# Mutating a helical minibinder against a DUF177 domain-containing protein

A tryptophan near the end of a helix is the most distinctive residue at this site on a DUF177 domain-containing protein from a Zetaproteobacteria bacterium. A leucine and a second tryptophan follow closely, and acidic loops lie nearby. The binder was a 70-residue miniprotein. All structures and binding outcomes here were computed, and none came from an assay.

Target sequence: MFHGDIVSHRWELTLQNLPEEGYFWDTLISPREINEVSATAAEPVEGLVEDVVWQGSLVRKGQVFRLTGQWQACIRRTCCRCLRSFDWHVAGDLERDFQLGVTGPDECMDDVLDPPGHISLVDILREEIWLSWRSDVICREDCAGLCSGCGVNLNASSCRCKKVDDDHPFAVLRQLDLGKDH

Starting binder: VLNKFLDELRDRFNELMAGKEGDKKIRKKLRKLLRKSLRQLRRMVKNGASEEELEEAVDVYEEMLERAAQ

Backbone model:
Amino acid sequence: MFHGDIVSHRWELTLQNLPEEGYFWDTLISPREINEVSATAAEPVEGLVEDVVWQGSLVRKGQVFRLTGQWQACIRRTCCRCLRSFDWHVAGDLERDFQLGVTGPDECMDDVLDPPGHISLVDILREEIWLSWRSDVICREDCAGLCSGCGVNLNASSCRCKKVDDDHPFAVLRQLDLGKDH
Amino acid sequence: VLNKFLDELRDRFNELMAGKEGDKKIRKKLRKLLRKSLRQLRRMVKNGASEEELEEAVDVYEEMLERAAQ
Repeated sequence: MFHGDIVSHRWELTLQNLPEEGYFWDTLISPREINEVSATAAEPVEGLVEDVVWQGSLVRKGQVFRLTGQWQACIRRTCCRCLRSFDWHVAGDLERDFQLGVTGPDECMDDVLDPPGHISLVDILREEIWLSWRSDVICREDCAGLCSGCGVNLNASSCRCKKVDDDHPFAVLRQLDLGKDH
Repeated sequence: VLNKFLDELRDRFNELMAGKEGDKKIRKKLRKLLRKSLRQLRRMVKNGASEEELEEAVDVYEEMLERAAQ
């Protein structure tokens, strides 16, 4: 393993120069490093609150360069049920096969690279985290959400809505027994 | 502008993945197609594509993802 003072170099590789034993890592990578601007158009990962756990390998297997890895991240999110901020823990695996060659008509050709095969491991990680983003996350599986009557967070408080705001027109109708459904 | 189209594709992808937890081949295929589609959308924006052109492209990419999920 190289000195930590050359961190940016260990994330950018040229496949033609890959050592015969391959390249291996098991490290923490900061949100700043993950979101460093690069030549790729990949979107930054918003809301990272901890260093990302990242481990993997890049090895030659015949004509193929196989990248395998595992990552774990923690992202500040808003619960879609109770609207409170929480830390969303997400993890993933990745496996990608790269080949050196001329970009041709083969299917899924985004993994065929012109020699010498420049890749950025940080850009690959950033994309994988971004792909794991879901729009509707909940803070916990048993989240109770908000009270429909008063809006209180039912995870933190109990609510028996006995009185709704006087200026809400439908609250009065709810209290009146109309005799048809209740 | 570009972010809303990327988010739409990602949301559709995640909907399709939710039914495929046990099918590693389909999941791998969907991930590859999504990555390719995202790169093509970014290229279209760099080349000055209109919002209408991006919307049409997203529709095509969603159909490709749906077909691959079957």

In the starting model, the binder's first helix set Leu6 against target Glu43 and Trp130, while its Arg10 and Asn14 hydrogen-bonded to the target backbone at Trp130 and Trp133, respectively. On the second helix, Leu34 met target Leu131 and Leu38 met target Trp130. Binder Arg31, Arg35 and Arg39 formed salt bridges with target Glu128, Asp111 and Glu127, in that order.

Each design was made from, and compared with, the best sequence up to that point, called the parent sequence.

## Histidine in place of Arg39

Histidine in place of Arg39, on the binder's second helix, was predicted to be neutral. The shorter, mostly uncharged side chain gave up the salt bridge to target Glu127 and only grazed Asp110, suggesting that the bridge contributed little. The parent sequence stayed as it was.

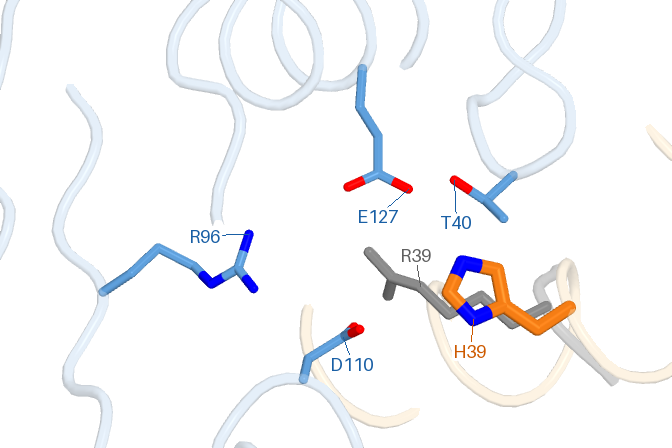
Histidine (orange) in place of binder Arg39 (gray), with target Thr40, Arg96, Asp110 and Glu127 in blue. These views use one predicted model apiece and draw its polar contacts as dashes; the text follows the consensus of the predictions, so the two can differ.

## Leucine in place of Arg10

Leucine in place of Arg10, on the first helix, gave a poorer predicted binder and was dropped. Arginine had lain along target Trp130, Leu131 and Trp133 while donating its backbone hydrogen bond. Leucine, whose side chain cannot form that bond, reached only Trp133. Binder Asp7 and Arg42 gained contacts, but Leu6, Asn14 and Leu38 each lost one. Despite its aromatic residues, this patch seemed to need more than a compact hydrophobic group.

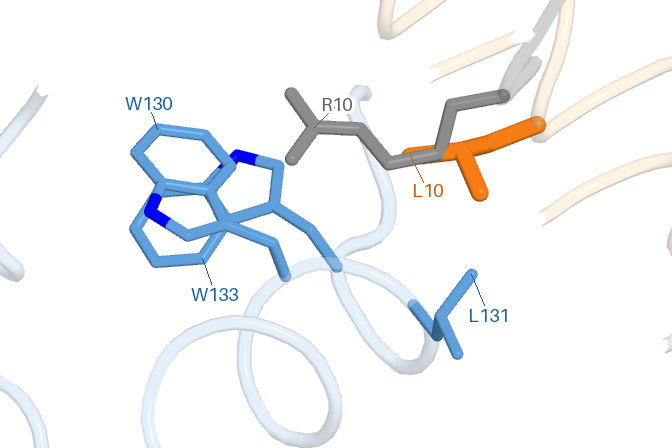
Leucine in place of binder Arg10, beside target Trp130, Leu131 and Trp133.

## Isoleucine in place of Lys36

With isoleucine in place of Lys36, predicted binding stayed about the same. This second-helix lysine had no lasting partner, whereas isoleucine rested against target Cys108 and Asp110. Binder Lys32 and Arg35 also gained salt bridges to target Asp111 and Asp110. The extra contacts brought no evident advantage, and the mutation was not kept.

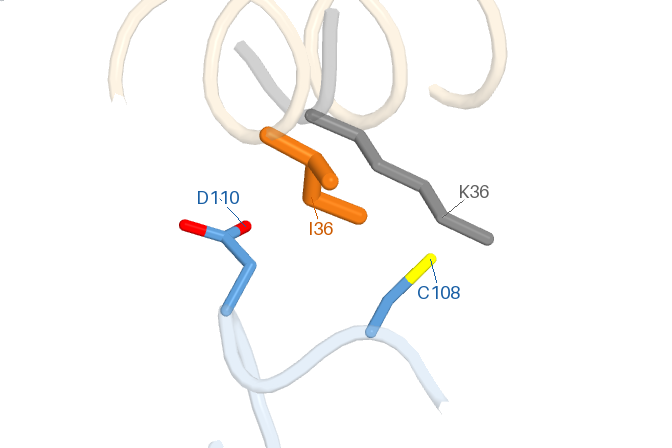
Isoleucine in place of binder Lys36, with target Cys108 and Asp110.

## Asparagine in place of Arg39

Asparagine in place of Arg39 was predicted to be neutral, leaving the parent sequence unchanged. The bridge to target Glu127 disappeared with nothing to replace it. As with histidine, that ion pair appeared dispensable, perhaps because surface charges are nearly as well satisfied by water as by each other.

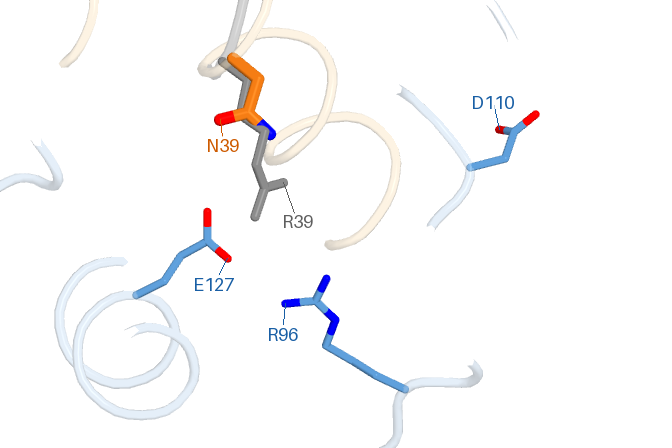
Asparagine in place of binder Arg39, with target Arg96, Asp110 and Glu127.

## Histidine in place of Asn14, lysine in place of Arg42

Histidine in place of Asn14 and lysine in place of Arg42 were together expected to help, and both entered the parent sequence. His14 preserved the hydrogen bond to the backbone of target Trp133, added one to that of Ser132, and leaned against Ser132 and Arg134. An imidazole ring offers both hydrogen bonding and a flat face, which plausibly suited this exposed backbone.

On the second helix, Arg42 had only brushed the target, but Lys42 bonded to the backbone of target Ala41 and touched Trp130. Binder Asp7 and Asp11 also picked up target Ser135. Neither mutation was tried alone, so the credit belonged to the pair.

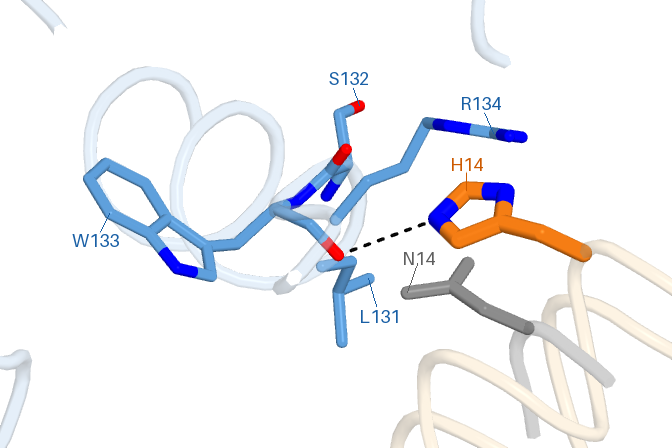
Histidine in place of binder Asn14, alongside target Leu131, Ser132, Trp133 and Arg134.

## Asparagine, aspartate and serine in place of Glu8, Glu15 and Lys28

A design with asparagine in place of Glu8, aspartate in place of Glu15 and serine in place of Lys28 was predicted to be neutral and was not adopted. The two first-helix positions had no persistent target contact before or after. Ser28, on the second helix, lost the lysine's salt bridge to target Glu95. That bridge was apparently expendable, although effects within the trio could have cancelled.

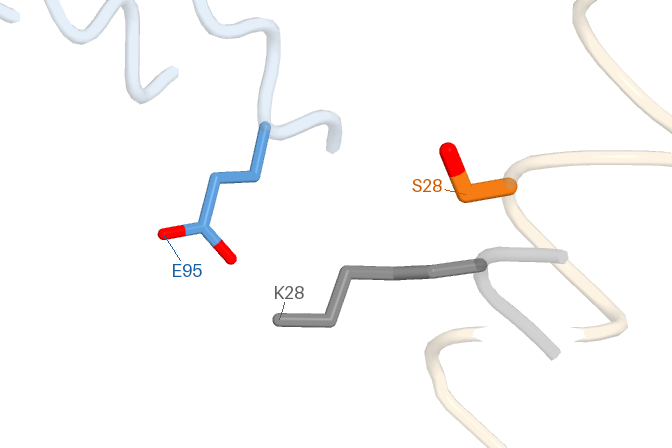
Serine in place of binder Lys28, with target Glu95.

## Asparagine, isoleucine and lysine in place of Arg10, Lys36 and Arg39

Combining asparagine in place of Arg10, isoleucine in place of Lys36 and lysine in place of Arg39 was expected to hurt, and the design was set aside. Asn10 hydrogen-bonded to the backbone of target Trp130 and Trp133 but lost arginine's packing against Trp133. Ile36 skimmed target Met109 and Asp110, and Lys39 paired with target Asp110 and Glu127. Since positions 36 and 39 had tolerated change, the shortened side chain at 10 was the likeliest cause, though it was not isolated.

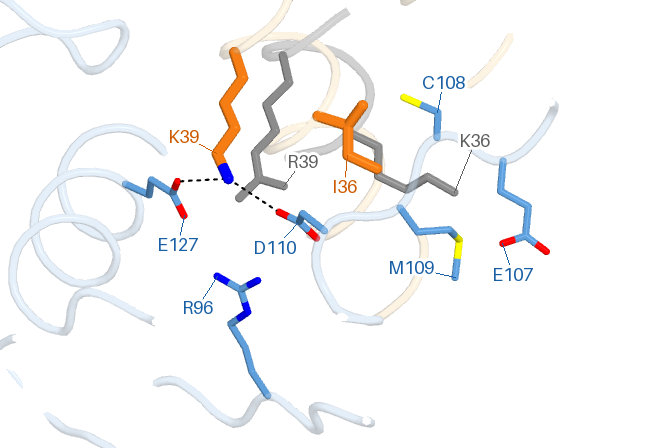
Lysine in place of binder Arg39 and isoleucine in place of Lys36, with target residues including Met109, Asp110 and Glu127.

## Histidine in place of Arg10, tryptophan in place of His14

Histidine in place of Arg10 with tryptophan in place of His14 was predicted to be deleterious, so neither was kept. His10 still bonded to the backbone of target Trp130 and touched both target tryptophans. Trp14 retained the contacts with target Ser132, Trp133 and Arg134, except for the hydrogen bond to Ser132. Binder Asp11 also lost its bond to target Ser135. Those losses, or the missing arginine charge, may have been responsible.

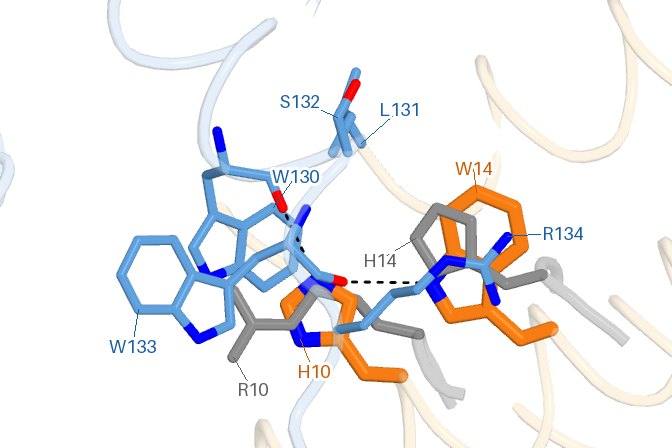
Tryptophan in place of binder His14 and histidine in place of Arg10, with target Trp130 through Arg134.

## Tryptophan in place of Arg31

Tryptophan in place of Arg31, on the second helix, made a poorer predicted binder and was discarded. In the parent sequence, arginine had only glancing contact with target Asp93, Glu128 and Leu131. Tryptophan settled against Leu131, while binder Asp7 lost touch with target Ser135. The contacts offered no clear explanation, though a bulky, uncharged ring may fit badly beside acidic residues.

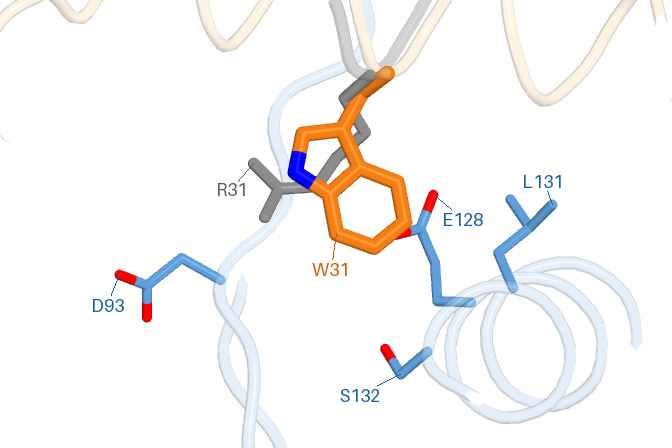
Tryptophan in place of binder Arg31, near target Asp93, Glu128, Leu131 and Ser132.

## Glutamate in place of Asp7

Glutamate in place of Asp7, on the first helix, was predicted to be beneficial and joined the parent sequence. It kept the charge and added one methylene group. Aspartate had rested against target Ser135, whereas glutamate only just reached Trp130. Binder Asp11 lost its hydrogen bond to target Ser135, and binder Lys42 its contact with Trp130. The contacts did not explain the gain.

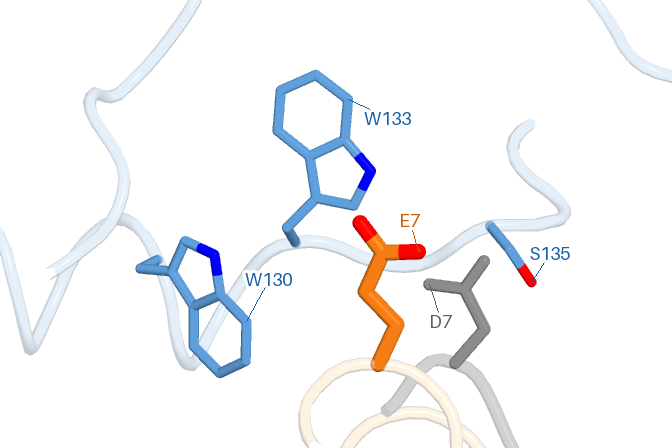
Glutamate in place of binder Asp7, with target Trp130, Trp133 and Ser135.

## Serine in place of Arg31, arginines in place of Lys32 and Lys42

Serine in place of Arg31, with arginine in place of both Lys32 and Lys42, produced a better predicted binder, and all three mutations were carried forward. Ser31 gave up the salt bridge to target Glu128 that Arg31 had made in the latest parent model. Arg32 turned a faint contact with target Asp111 into a salt bridge, as binder Arg35 let go of that partner. Position 42, back to its original residue, stayed marginal.

Elsewhere, binder Lys28 gained a bridge to target Asp97, though it also neared the positive Arg66, and binder Leu6 regained target Glu43. Better charge pairing along the second helix was a plausible reason, but no single mutation could be credited.

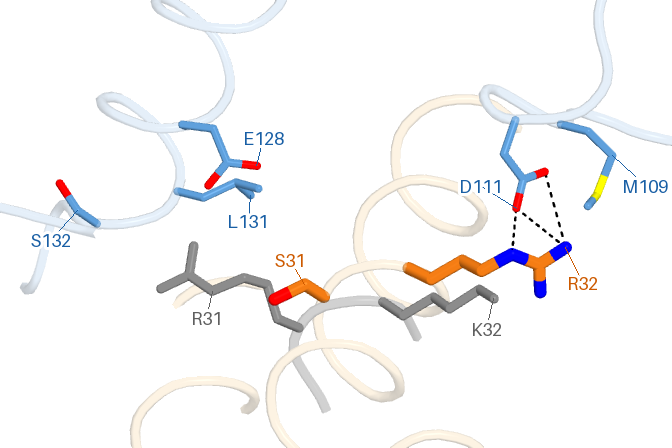
Arginine in place of binder Lys32 and serine in place of Arg31, with target residues including Asp111, Glu128 and Leu131.

## Phenylalanine in place of Arg10, asparagine in place of Arg35

Phenylalanine in place of Arg10 plus asparagine in place of Arg35 was expected to hurt badly and was rejected. The binder could not be placed reliably, so its new contacts were unknown. In the parent sequence, Arg10 had engaged the target's tryptophan patch, while Arg35 had stretched across target Arg96, Glu127 and Leu131 and paired with Asp110. The mutations probably removed an anchor from each helix at once.

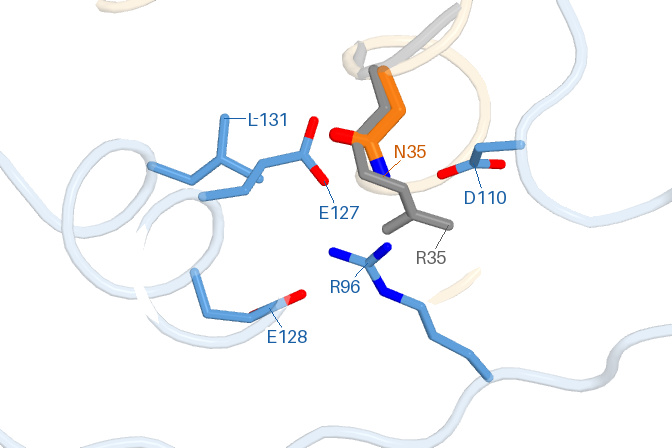
Asparagine in place of binder Arg35, laid onto the parent's pose, with target Arg96, Asp110, Glu127, Glu128 and Leu131.

## Lysine, glutamate and aspartate in place of Asn3, Arg35 and Leu38

Lysine in place of Asn3, glutamate in place of Arg35 and aspartate in place of Leu38 gave a far poorer predicted binder, and none was retained. No trustworthy binding arrangement emerged. Asn3 had been peripheral, near target Glu43, so suspicion fell on the other two. In the parent's pose, Glu35 would have faced the like charges of target Asp110 and Glu127, and Asp38 would have put a carboxylate where leucine had covered target Trp130.

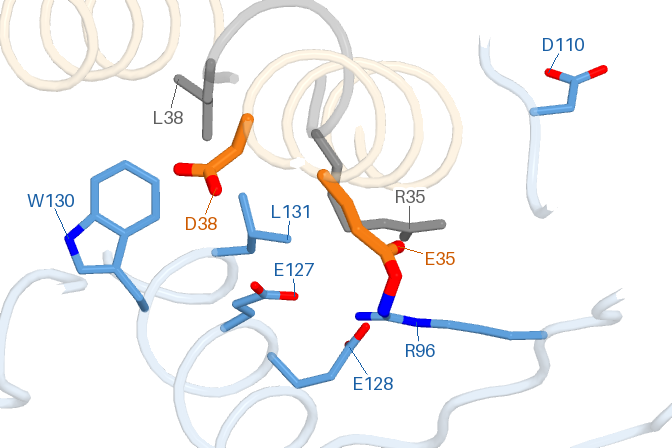
Glutamate in place of binder Arg35 and aspartate in place of Leu38, with target residues including Asp110, Glu127 and Trp130.

## Leucine in place of Arg10, lysine in place of Arg42

Leucine in place of Arg10 together with lysine in place of Arg42 was predicted to be strongly deleterious, and the parent sequence stood. Leu10 touched target Trp130, Leu131 and Trp133, as arginine had, but lacked the backbone hydrogen bond. Binder Leu38 again came away from Trp130, while position 42 remained at the fringe. The earlier single mutation pointed to leucine as the main liability, suggesting that packing alone could not replace arginine.

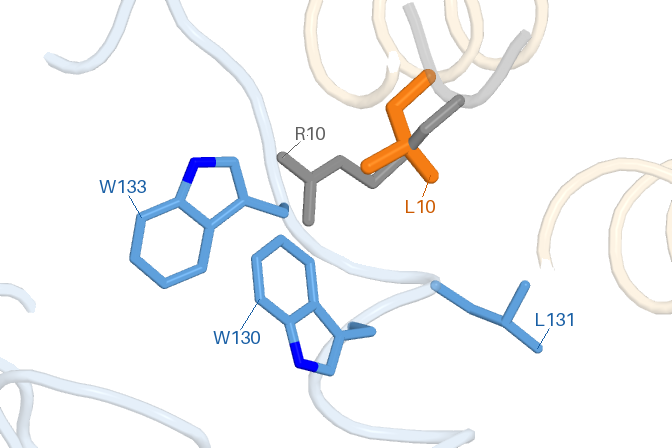
Leucine in place of binder Arg10, with target Trp130, Leu131 and Trp133.

## Lysine in place of Met17

Lysine in place of Met17, on the first helix, was expected to hurt severely and was not kept. Neither residue had a stable target contact, so the interface did not explain the result. One possibility was that methionine supported the binder's own fold in a way that a charged side chain could not.

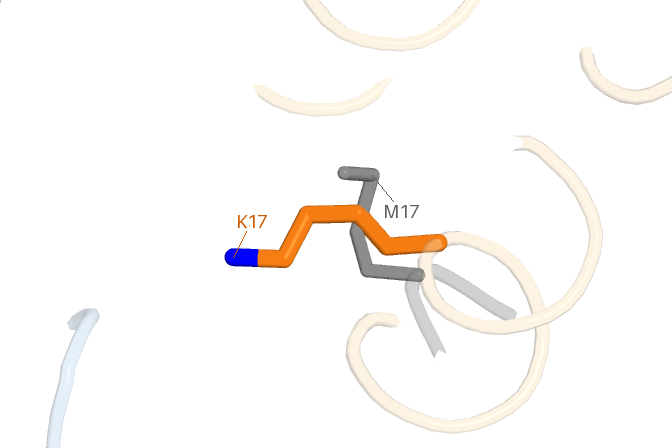
Lysine in place of binder Met17, with no target residue close enough to be drawn.

## Methionine, leucine and histidine in place of Leu6, Arg10 and Arg39

Methionine in place of Leu6, leucine in place of Arg10 and histidine in place of Arg39 yielded a much poorer predicted binder, which was dropped. Met6 lost target Glu43 and Trp130, Leu10 kept only target Leu131, and His39 lost target Cys108 and Asp110. Binder Leu38 also left Trp130. New polar contacts from binder Asp11 and Arg35 evidently did not compensate. Uncovering target Trp130 was a likely contributor, though the three effects could not be separated.

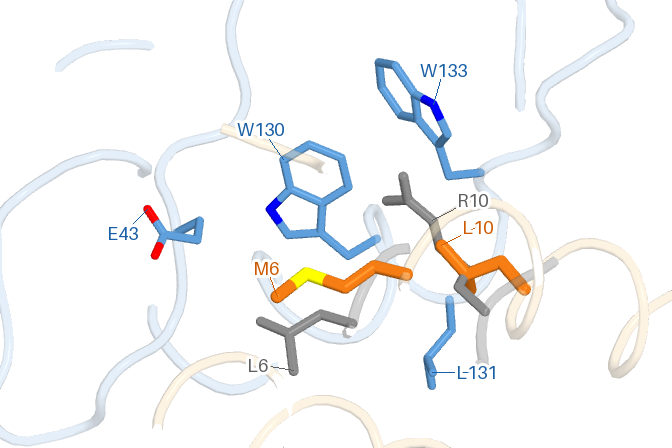
Leucine in place of binder Arg10 and methionine in place of Leu6, with target Glu43, Trp130, Leu131 and Trp133.

## The resulting sequence and what the predictions favored

The best design carried glutamate in place of Asp7, histidine in place of Asn14, serine in place of Arg31 and arginine in place of Lys32. It was a far better predicted binder than the start, with a confidently modelled interface.

Final binder: VLNKFLEELRDRFHELMAGKEGDKKIRKKLSRLLRKSLRQLRRMVKNGASEEELEEAVDVYEEMLERAAQ

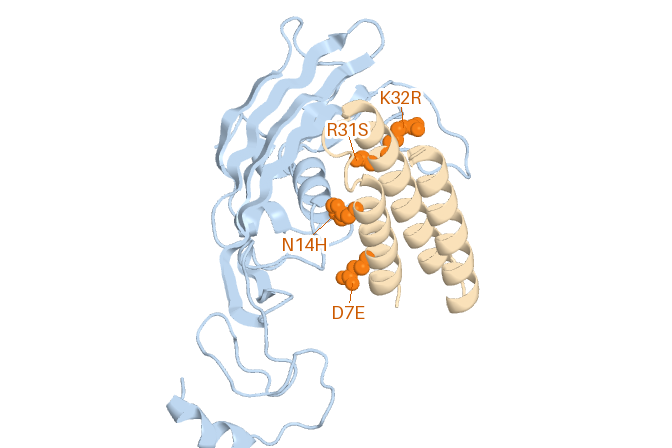
The whole final complex, with the target in pale blue, the binder in pale orange and the side chains that differ from the start as orange spheres.

Along the target stretch from Trp130 to Arg134, the predictions favored side chains that combined packing with hydrogen bonds to the backbone. Arginine at binder position 10 was the clearest case: every design that replaced it fared worse, although only leucine was tried alone. Histidine at 14 fitted the same pattern. Binder leucines at 6, 34 and 38 supplied hydrophobic cover for target Trp130 and Leu131, though none was tested individually.

Toward target Asp110 and Asp111, the favored design presented arginines at binder positions 32 and 35. Not every salt bridge appeared necessary, since those from binder positions 28, 31 and 39 could be lost without a net predicted penalty in some designs. The predictions also preferred glutamate to aspartate at 7 and methionine to lysine at 17, for reasons the contacts did not reveal. They argued against tryptophan at 31, against acidic residues at 35 and 38 together, and most consistently against giving up Arg10.